Q: What surface does the binder cover on its target, the ECF RNA polymerase sigma factor SigW from Lachnospiraceae? These are the sequences.

Target: MGCRLLVKDEEIIREVQRGQTKLFEELVRKYYEKIYRYCYYHISNEHSALDITQEVFMKIYENIEIYENKGKFQNYLYVIAGNACKDYFKKKKIYSLEEVPEFGNENTILETENKILVQQALESLTMEEREIIILRYYQDLKYKDISQITGASISRLEYYLNKSIKKLRVVLCQDLVQVKMRFSSS

Starting binder: SEEEEEKVAKYAAEFEKLTEIAKDDGLSPEDIFILFYLVNPEGFKQLVKAAKSGKDPGFEILNEFLQ

This is the structural model for those sequences.
Amino acid sequence: MGCRLLVKDEEIIREVQRGQTKLFEELVRKYYEKIYRYCYYHISNEHSALDITQEVFMKIYENIEIYENKGKFQNYLYVIAGNACKDYFKKKKIYSLEEVPEFGNENTILETENKILVQQALESLTMEEREIIILRYYQDLKYKDISQITGASISRLEYYLNKSIKKLRVVLCQDLVQVKMRFSSS
Amino acid sequence: SEEEEEKVAKYAAEFEKLTEIAKDDGLSPEDIFILFYLVNPEGFKQLVKAAKSGKDPGFEILNEFLQ
């Protein structure tokens, strides 16, 4: 069992490429929650987000031997996840009528209300607007990385952010007024 | 209670981190509140609750929002 010093993605990938395939589990463990949350914020369906997340990691495993290992693995991962989400929506558009679950049925009413709020706000955004909000503020990525993942220029990402904020002000306007009134002196 | 204070401190730290990112993006205090409410609605509500009970989270941007 020797001591393992593999903490960087590139080192883990290299060993997986050399046949140490169990080390792929380290990449899954490191990134699973991030990718699941990314898919969930796009899809808003737990079963579908879970299935897509598993599909993403299977795709990466199947292609790991040809991965050139010369950029940030995380960015490659988000490219694959983004494409999988887009493919999901193309398929859902074709088969849309029979997969609307009764979503307010989770075990906690408060968590369900928060999920509905987040879903409604994100649904008010276009795909490009939603992507910058998710990657920048839910996933804590830098603009340089988001630009590499999406193919959009930094100035285009700034444009989408400004549009997103304008829409979010409208959607969340009433809640913000209530918050401000509670903090103000009466 | 100690558990409520620990939760408020955790959410205040999350809000502070988001604030740093959003300020770098040039967002206003109101926009930072919008984003935090979206990113962590429960954390937002807990910070509001703490402020109402007289426990100031000690957060500069929250004070700017209230003005």

A: The four-helix minibinder covers a mostly helical, largely hydrophobic surface, running from the target's Arg136, Tyr137 and Tyr138 past Ile165 and Arg169 to Val179 and Phe183. Residues numbered above 100 here belong to the target, and all substitutions are in the binder. Every structure and outcome is a prediction, with no affinity measurement behind it.

Q: The first step puts valine in place of Leu27, arginine in place of Lys45, tyrosine in place of Leu47 and isoleucine in place of Lys49. How does it fare?

A: It scores below the start, which remains the running best. Loop residue 27 loses its packing on the target's Ile165, and residue 45 loses its hydrogen bond to Asn114. Tyr47 makes no lasting contact and Ile49 only grazes Phe183, so little seems to offset those losses.

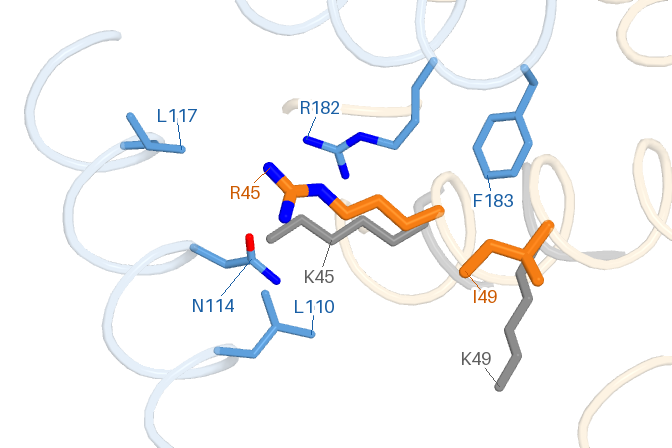
Arginine in place of Lys45 and isoleucine in place of Lys49 near Asn114 and Phe183, with old side chains gray, new ones orange and target residues blue. Dashes in these pictures mark polar contacts in a single prediction; the description keeps to bonds found in a majority of the models.

Q: What about glutamine in place of Pro41, in helix 3?

A: That is expected to hurt. Proline rests on the target's Asn114 and Val118, whereas glutamine keeps only Val118. The binder's Ile34, Lys45 and Val48 each lose a contact too, suggesting that the rigid ring helps position this region.

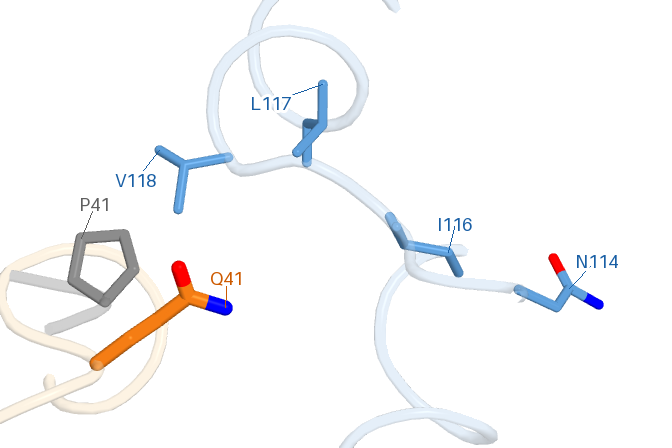
Glutamine in place of Pro41, near the target's Asn114, Leu117 and Val118.

Q: And glutamine in place of Glu30, tyrosine in place of Asp31, isoleucine in place of Leu47 and phenylalanine in place of Leu62?

A: The set is predicted to be severely damaging, and no reliable complex emerges. Of the four original residues, only Asp31 steadily touches the target, packing on Ile165 and forming a salt bridge with Arg169. Losing its charge is a plausible cause, though not isolated here.

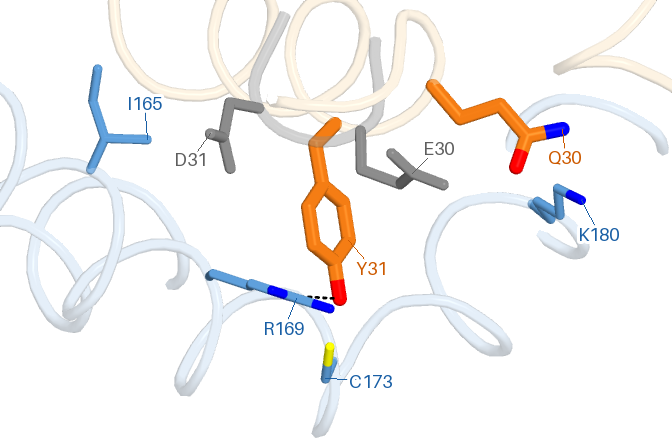
Tyrosine in place of Asp31 and glutamine in place of Glu30, near the target's Ile165 and Arg169.

Q: What does leucine in place of Ala22, in helix 1, do?

A: It scores far below the running best, leaving the binder's placement uncertain. Alanine only brushes the target's Tyr137, but a light contact need not mean spare room. Leucine is probably too large for the gap.

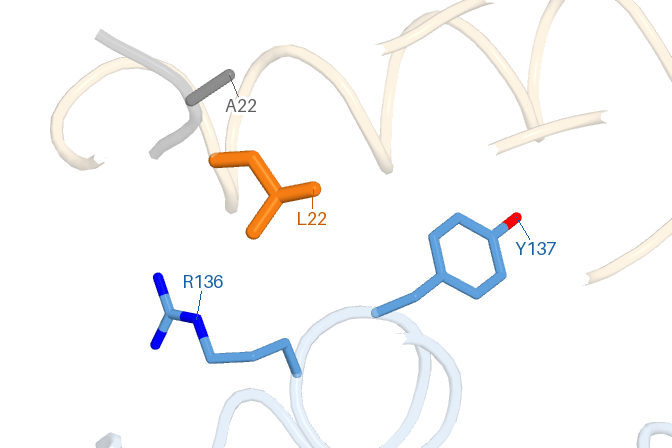
Leucine in place of Ala22, beside the target's Arg136 and Tyr137.

Q: Next come tyrosine in place of Leu27, phenylalanine in place of Leu38, glycine in place of Pro41 and serine in place of Glu42.

A: Together they are expected to hurt badly, and there is no dependable pose to inspect. Leu38 normally nestles against the target's Leu122, Tyr138 and Leu168, where a rigid ring may not fit. Glycine also removes the proline's packing, so there are several suspects.

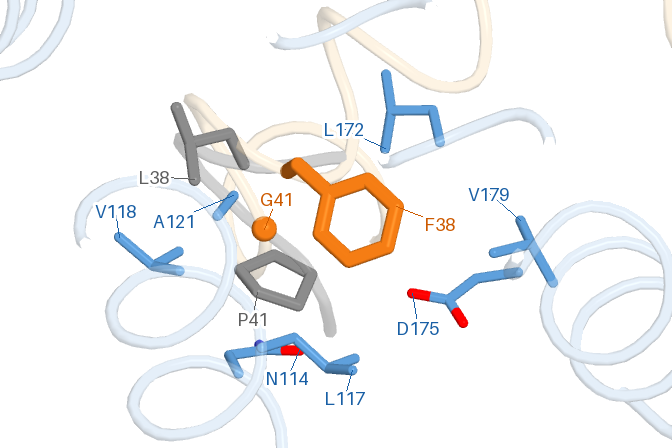
Phenylalanine in place of Leu38 and glycine in place of Pro41, near the target's Asn114, Val118 and Leu172.

Q: How about valine in place of Ala22, serine in place of Leu35, glutamine in place of Lys52 and arginine in place of Leu66?

A: This combination is predicted to be damaging. The binder shifts, with Val22 packing on the target's Tyr137, Ser35 hydrogen-bonding to it and Gln52 reaching Phe183. However, position 35 loses Ile165, position 66 loses Phe183, and the binder's Lys17 and Ile21 lose their salt bridge and packing, respectively. The new contacts apparently fail to compensate.

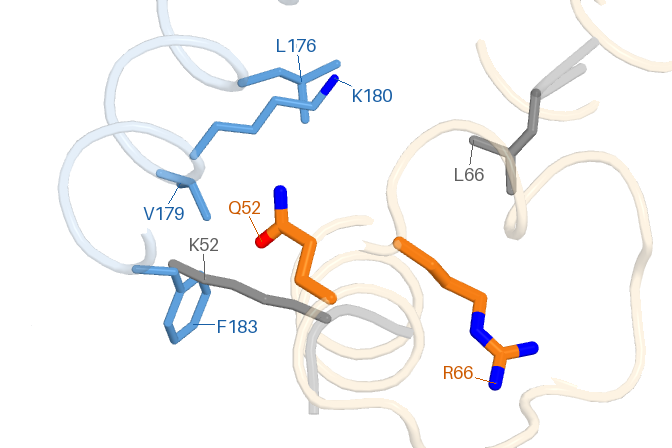
Glutamine in place of Lys52 and arginine in place of Leu66, near the target's Val179 and Phe183, with the old binder laid onto the new pose.

Q: What happens with glutamate in place of Phe65, in helix 4?

A: It is predicted to be tolerated, scoring about level, so the running best stays. Phenylalanine packs on the target's Leu176, Val179 and Lys180, while glutamate holds none of them. The pose shifts and the binder's Tyr37 gains a hydrogen bond to Asn114, which may make up some of the loss.

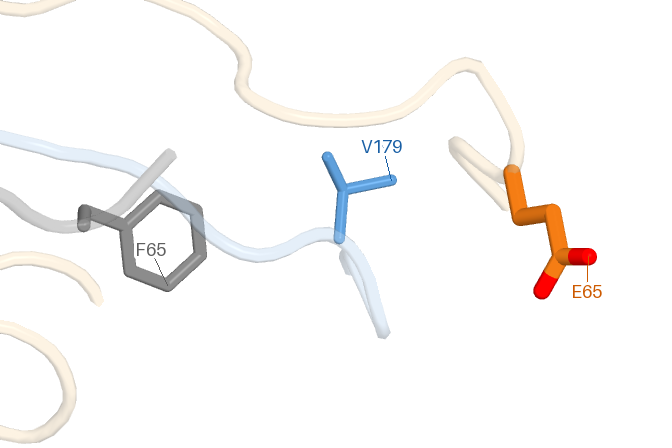
Glutamate in place of Phe65, near the target's Val179, with the old binder laid onto the new pose.

Q: Now take phenylalanine in place of Ile21, glycine in place of Ala22, glutamate in place of Leu38 and asparagine in place of Val48.

A: That design scores far below the running best and has no trustworthy pose. Glutamate would bury a charge in Leu38's hydrophobic site, and asparagine makes the contact with the target's Val179 and Phe183 polar. Phenylalanine could crowd Tyr137, and glycine could loosen helix 1. Any of these might contribute.

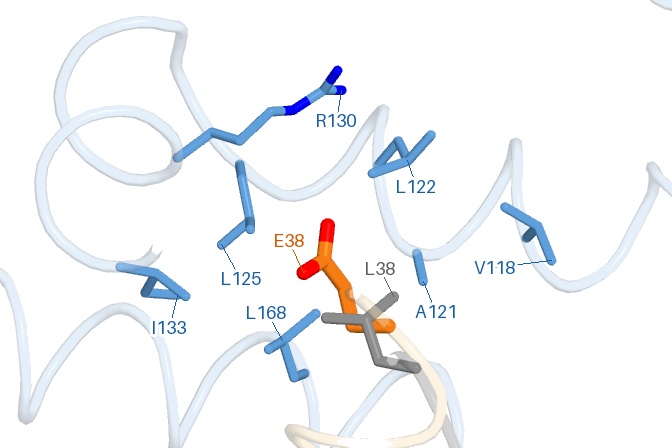
Glutamate in place of Leu38, among the target's Val118, Leu122, Ile133 and Leu168.

Q: And phenylalanine in place of Leu47 alone?

A: It is expected to hurt. Neither side chain has a steady contact with the target, but the neighboring Val48 loses its packing on Val179. The effect is presumably indirect, perhaps through the way helix 3 sits within the binder.

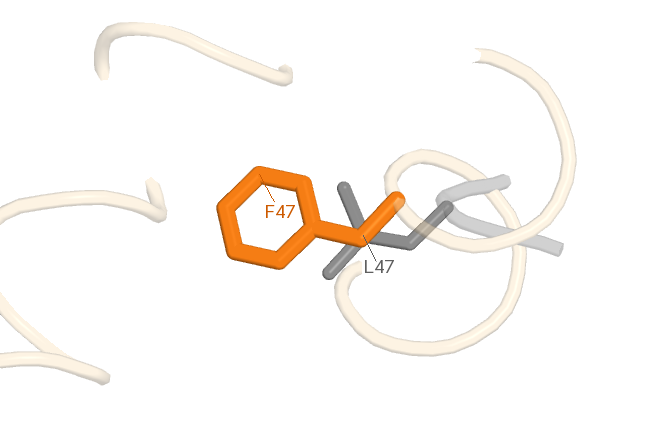
Phenylalanine in place of Leu47, with no target residue close enough to be drawn.

Q: What of valine in place of Leu27 by itself?

A: This is predicted to be tolerated, with no gain, and is not kept. The shorter side chain gives up the target's Ile165 and just skims Tyr137 and Leu161. That packing therefore looks dispensable, and the first step's decline probably involves its other substitutions.

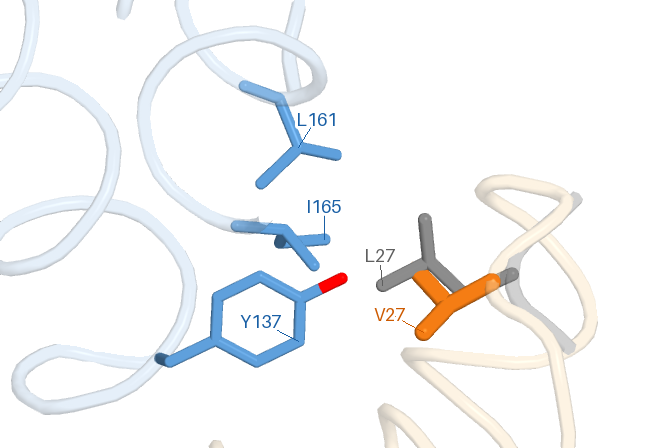
Valine in place of Leu27, near the target's Tyr137, Leu161 and Ile165.

Q: Consider phenylalanine in place of Leu27, tryptophan in place of Tyr37, methionine in place of Leu38 and leucine in place of Phe65.

A: The predicted damage is large. Phe27 actually touches more of the target, but Trp37 lacks the tyrosine's hydrogen bond to Asp175, Met38 trades packing on Tyr138 for Leu172, and Leu65 keeps only a backbone hydrogen bond to Lys180. The binder's Ile34, Pro41 and Lys45 also lose contacts. The central fit seems disturbed, though no single substitution can be blamed.

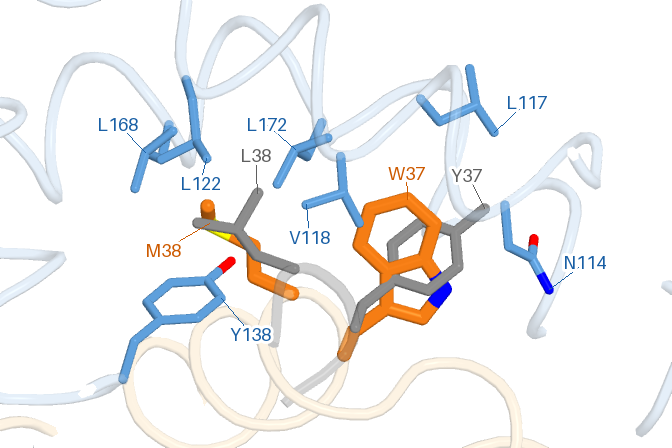
Methionine in place of Leu38 and tryptophan in place of Tyr37, near the target's Leu117, Tyr138 and Leu172.

Q: How does phenylalanine in place of Asp31, in helix 2, fare?

A: It is expected to hurt greatly, with no convincing arrangement of the two proteins. The ring cannot replace the salt bridge to the target's Arg169 and may crowd Ile165. Both designs with an aromatic residue here fare very poorly, pointing to a need for small size, negative charge or both.

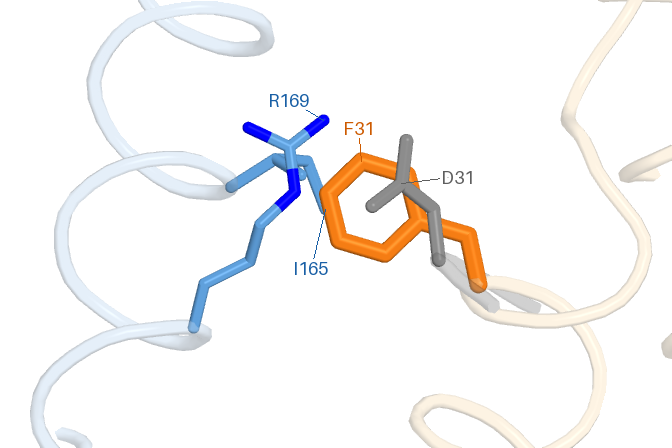
Phenylalanine in place of Asp31, laid onto the earlier pose beside the target's Ile165 and Arg169.

Q: And valine in place of Ile34, in the same helix?

A: That is predicted to be advantageous, and it becomes the running best. Valine, one carbon smaller, keeps the packing on the target's Leu168 and Arg169 but drops Leu176. The contacts alone don't explain the gain, though less bulk may let helix 2 settle more comfortably.

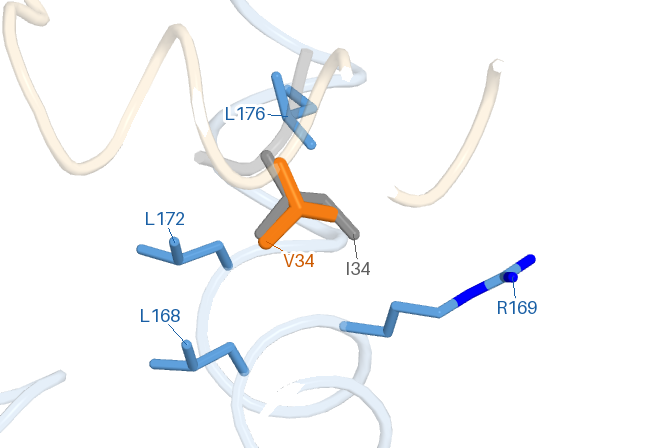
Valine in place of Ile34, near the target's Leu168, Arg169 and Leu176.

Q: With Val34 carried forward, what does arginine in place of Lys45 do?

A: It is expected to make little difference and is not adopted. In this design the lysine packs on the target's Val179. Arginine keeps that contact and adds a hydrogen bond to Asn114, but brings its positive charge near Arg182, so the effects may cancel.

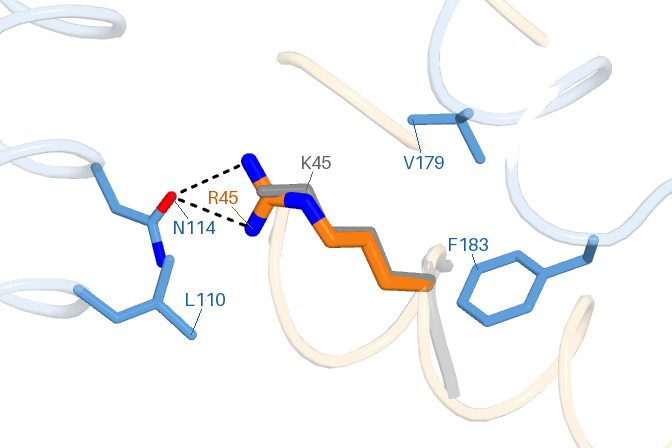
Arginine in place of Lys45, near the target's Asn114, Val179 and Phe183.

Q: What about arginine in place of Lys17, valine in place of Leu18, isoleucine in place of Phe33 and arginine in place of Lys45 together?

A: They are expected to help, and all four join Val34 in the running best. Arg17 keeps the salt bridge to the target's Asp140, packs against it and adds a hydrogen bond to Tyr137's backbone. Val18 eases off Tyr137 as the binder's Ala22 settles onto it, and Ile33 packs on Leu176, which phenylalanine hardly reaches. Arg45 makes the same contacts as when it is neutral alone, so the gain probably needs one or more of the other three.

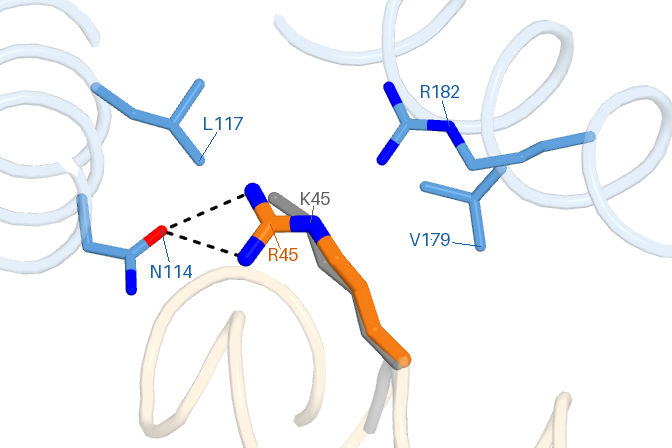
Arginine in place of Lys45, near the target's Asn114, Leu117, Val179 and Arg182.

Q: Then serine in place of Lys52, in helix 3?

A: It scores about level with the running best, which stands. Lysine here hydrogen-bonds to the backbone of the target's Lys180 and packs on Phe183 and Ser184. Serine keeps only Phe183, but the binder's Leu66 moves onto Phe183 and Ser184, possibly compensating.

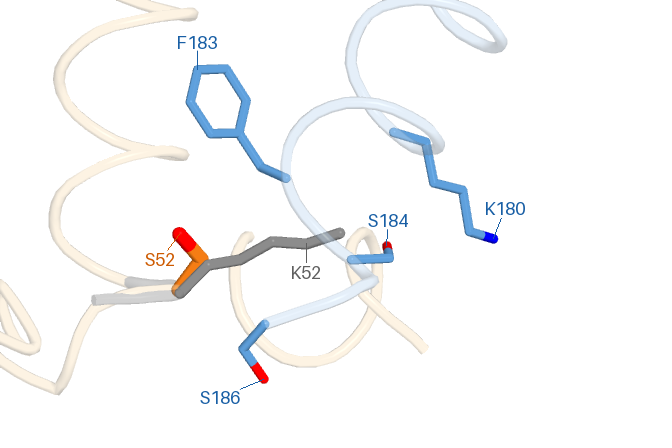
Serine in place of Lys52, near the target's Lys180, Phe183 and Ser184.

Q: What follows from isoleucine in place of Leu27, glutamate in place of Leu35, proline in place of Glu42 and serine in place of Gln67?

A: The design scores far below the running best, and its position on the target is unresolved. Leu35 lies against the target's Tyr137 and Ile165, an unfavorable setting for a charge, and proline could distort helix 3. Both polar replacements of Leu35 occur in poorer designs, although neither is isolated.

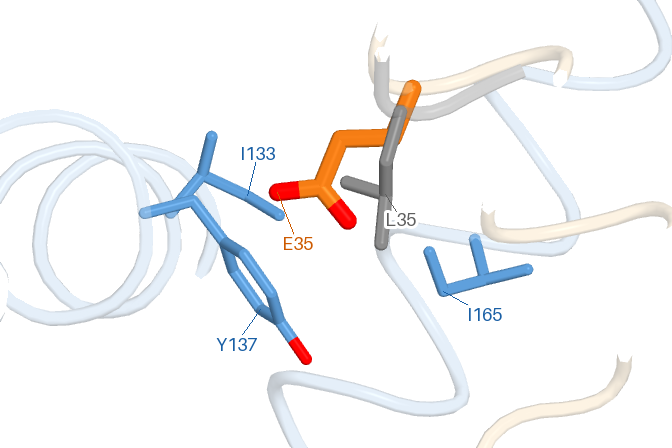
Glutamate in place of Leu35, laid onto the earlier pose near the target's Ile133, Tyr137 and Ile165.

Q: And isoleucine in place of Val8, leucine in place of Phe15, alanine in place of Val48 and alanine in place of Lys52?

A: These are predicted to be tolerated, leaving the running best unchanged. Positions 8 and 15 have no steady target contact before or after. Both alanines still touch the target's Phe183 while giving up Val179, Lys180 and Ser184, suggesting that this edge accepts small side chains.

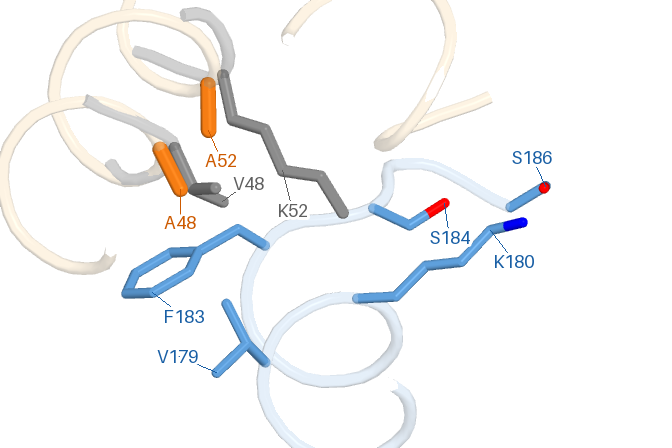
Alanine in place of both Val48 and Lys52, near the target's Val179, Lys180 and Phe183.

Q: Which design is best overall?

A: The one carrying Arg17, Val18, Ile33, Val34 and Arg45, which scores above the start and has a confidently predicted interface.

Final binder: SEEEEEKVAKYAAEFERVTEIAKDDGLSPEDIIVLFYLVNPEGFRQLVKAAKSGKDPGFEILNEFLQ

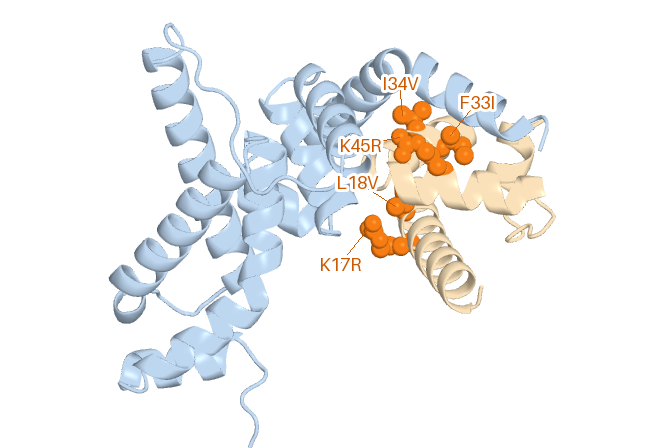
The whole final complex, with the target pale blue, the binder pale orange and the side chains that differ from the start as orange spheres.

Q: What does this target want from a binder?

A: The predictions favor a closely fitted hydrophobic helix 2. The binder's Val34, Leu35, Tyr37 and Leu38 cover the target's Tyr137, Tyr138, Ile165, Leu168 and Leu172, with Ile33 on Leu176 and the rigid Pro41 against Asn114 and Val118. Around this core, they favor complementary charges: the binder's Asp31 with Arg169, Asp25 with Arg136 and Arg17 with Asp140. Asp25 is never varied, and Arg17 is supported only as part of a group.

Position 22 appears to need a small side chain, and valine is favored over isoleucine at 34. Positions 27, 45, 48, 52 and 65 accept some change. The predictions argue against leucine at 22, aromatic rings at 31 or 47 and replacing Pro41 and, less directly, against burying a charge at 35 or 38.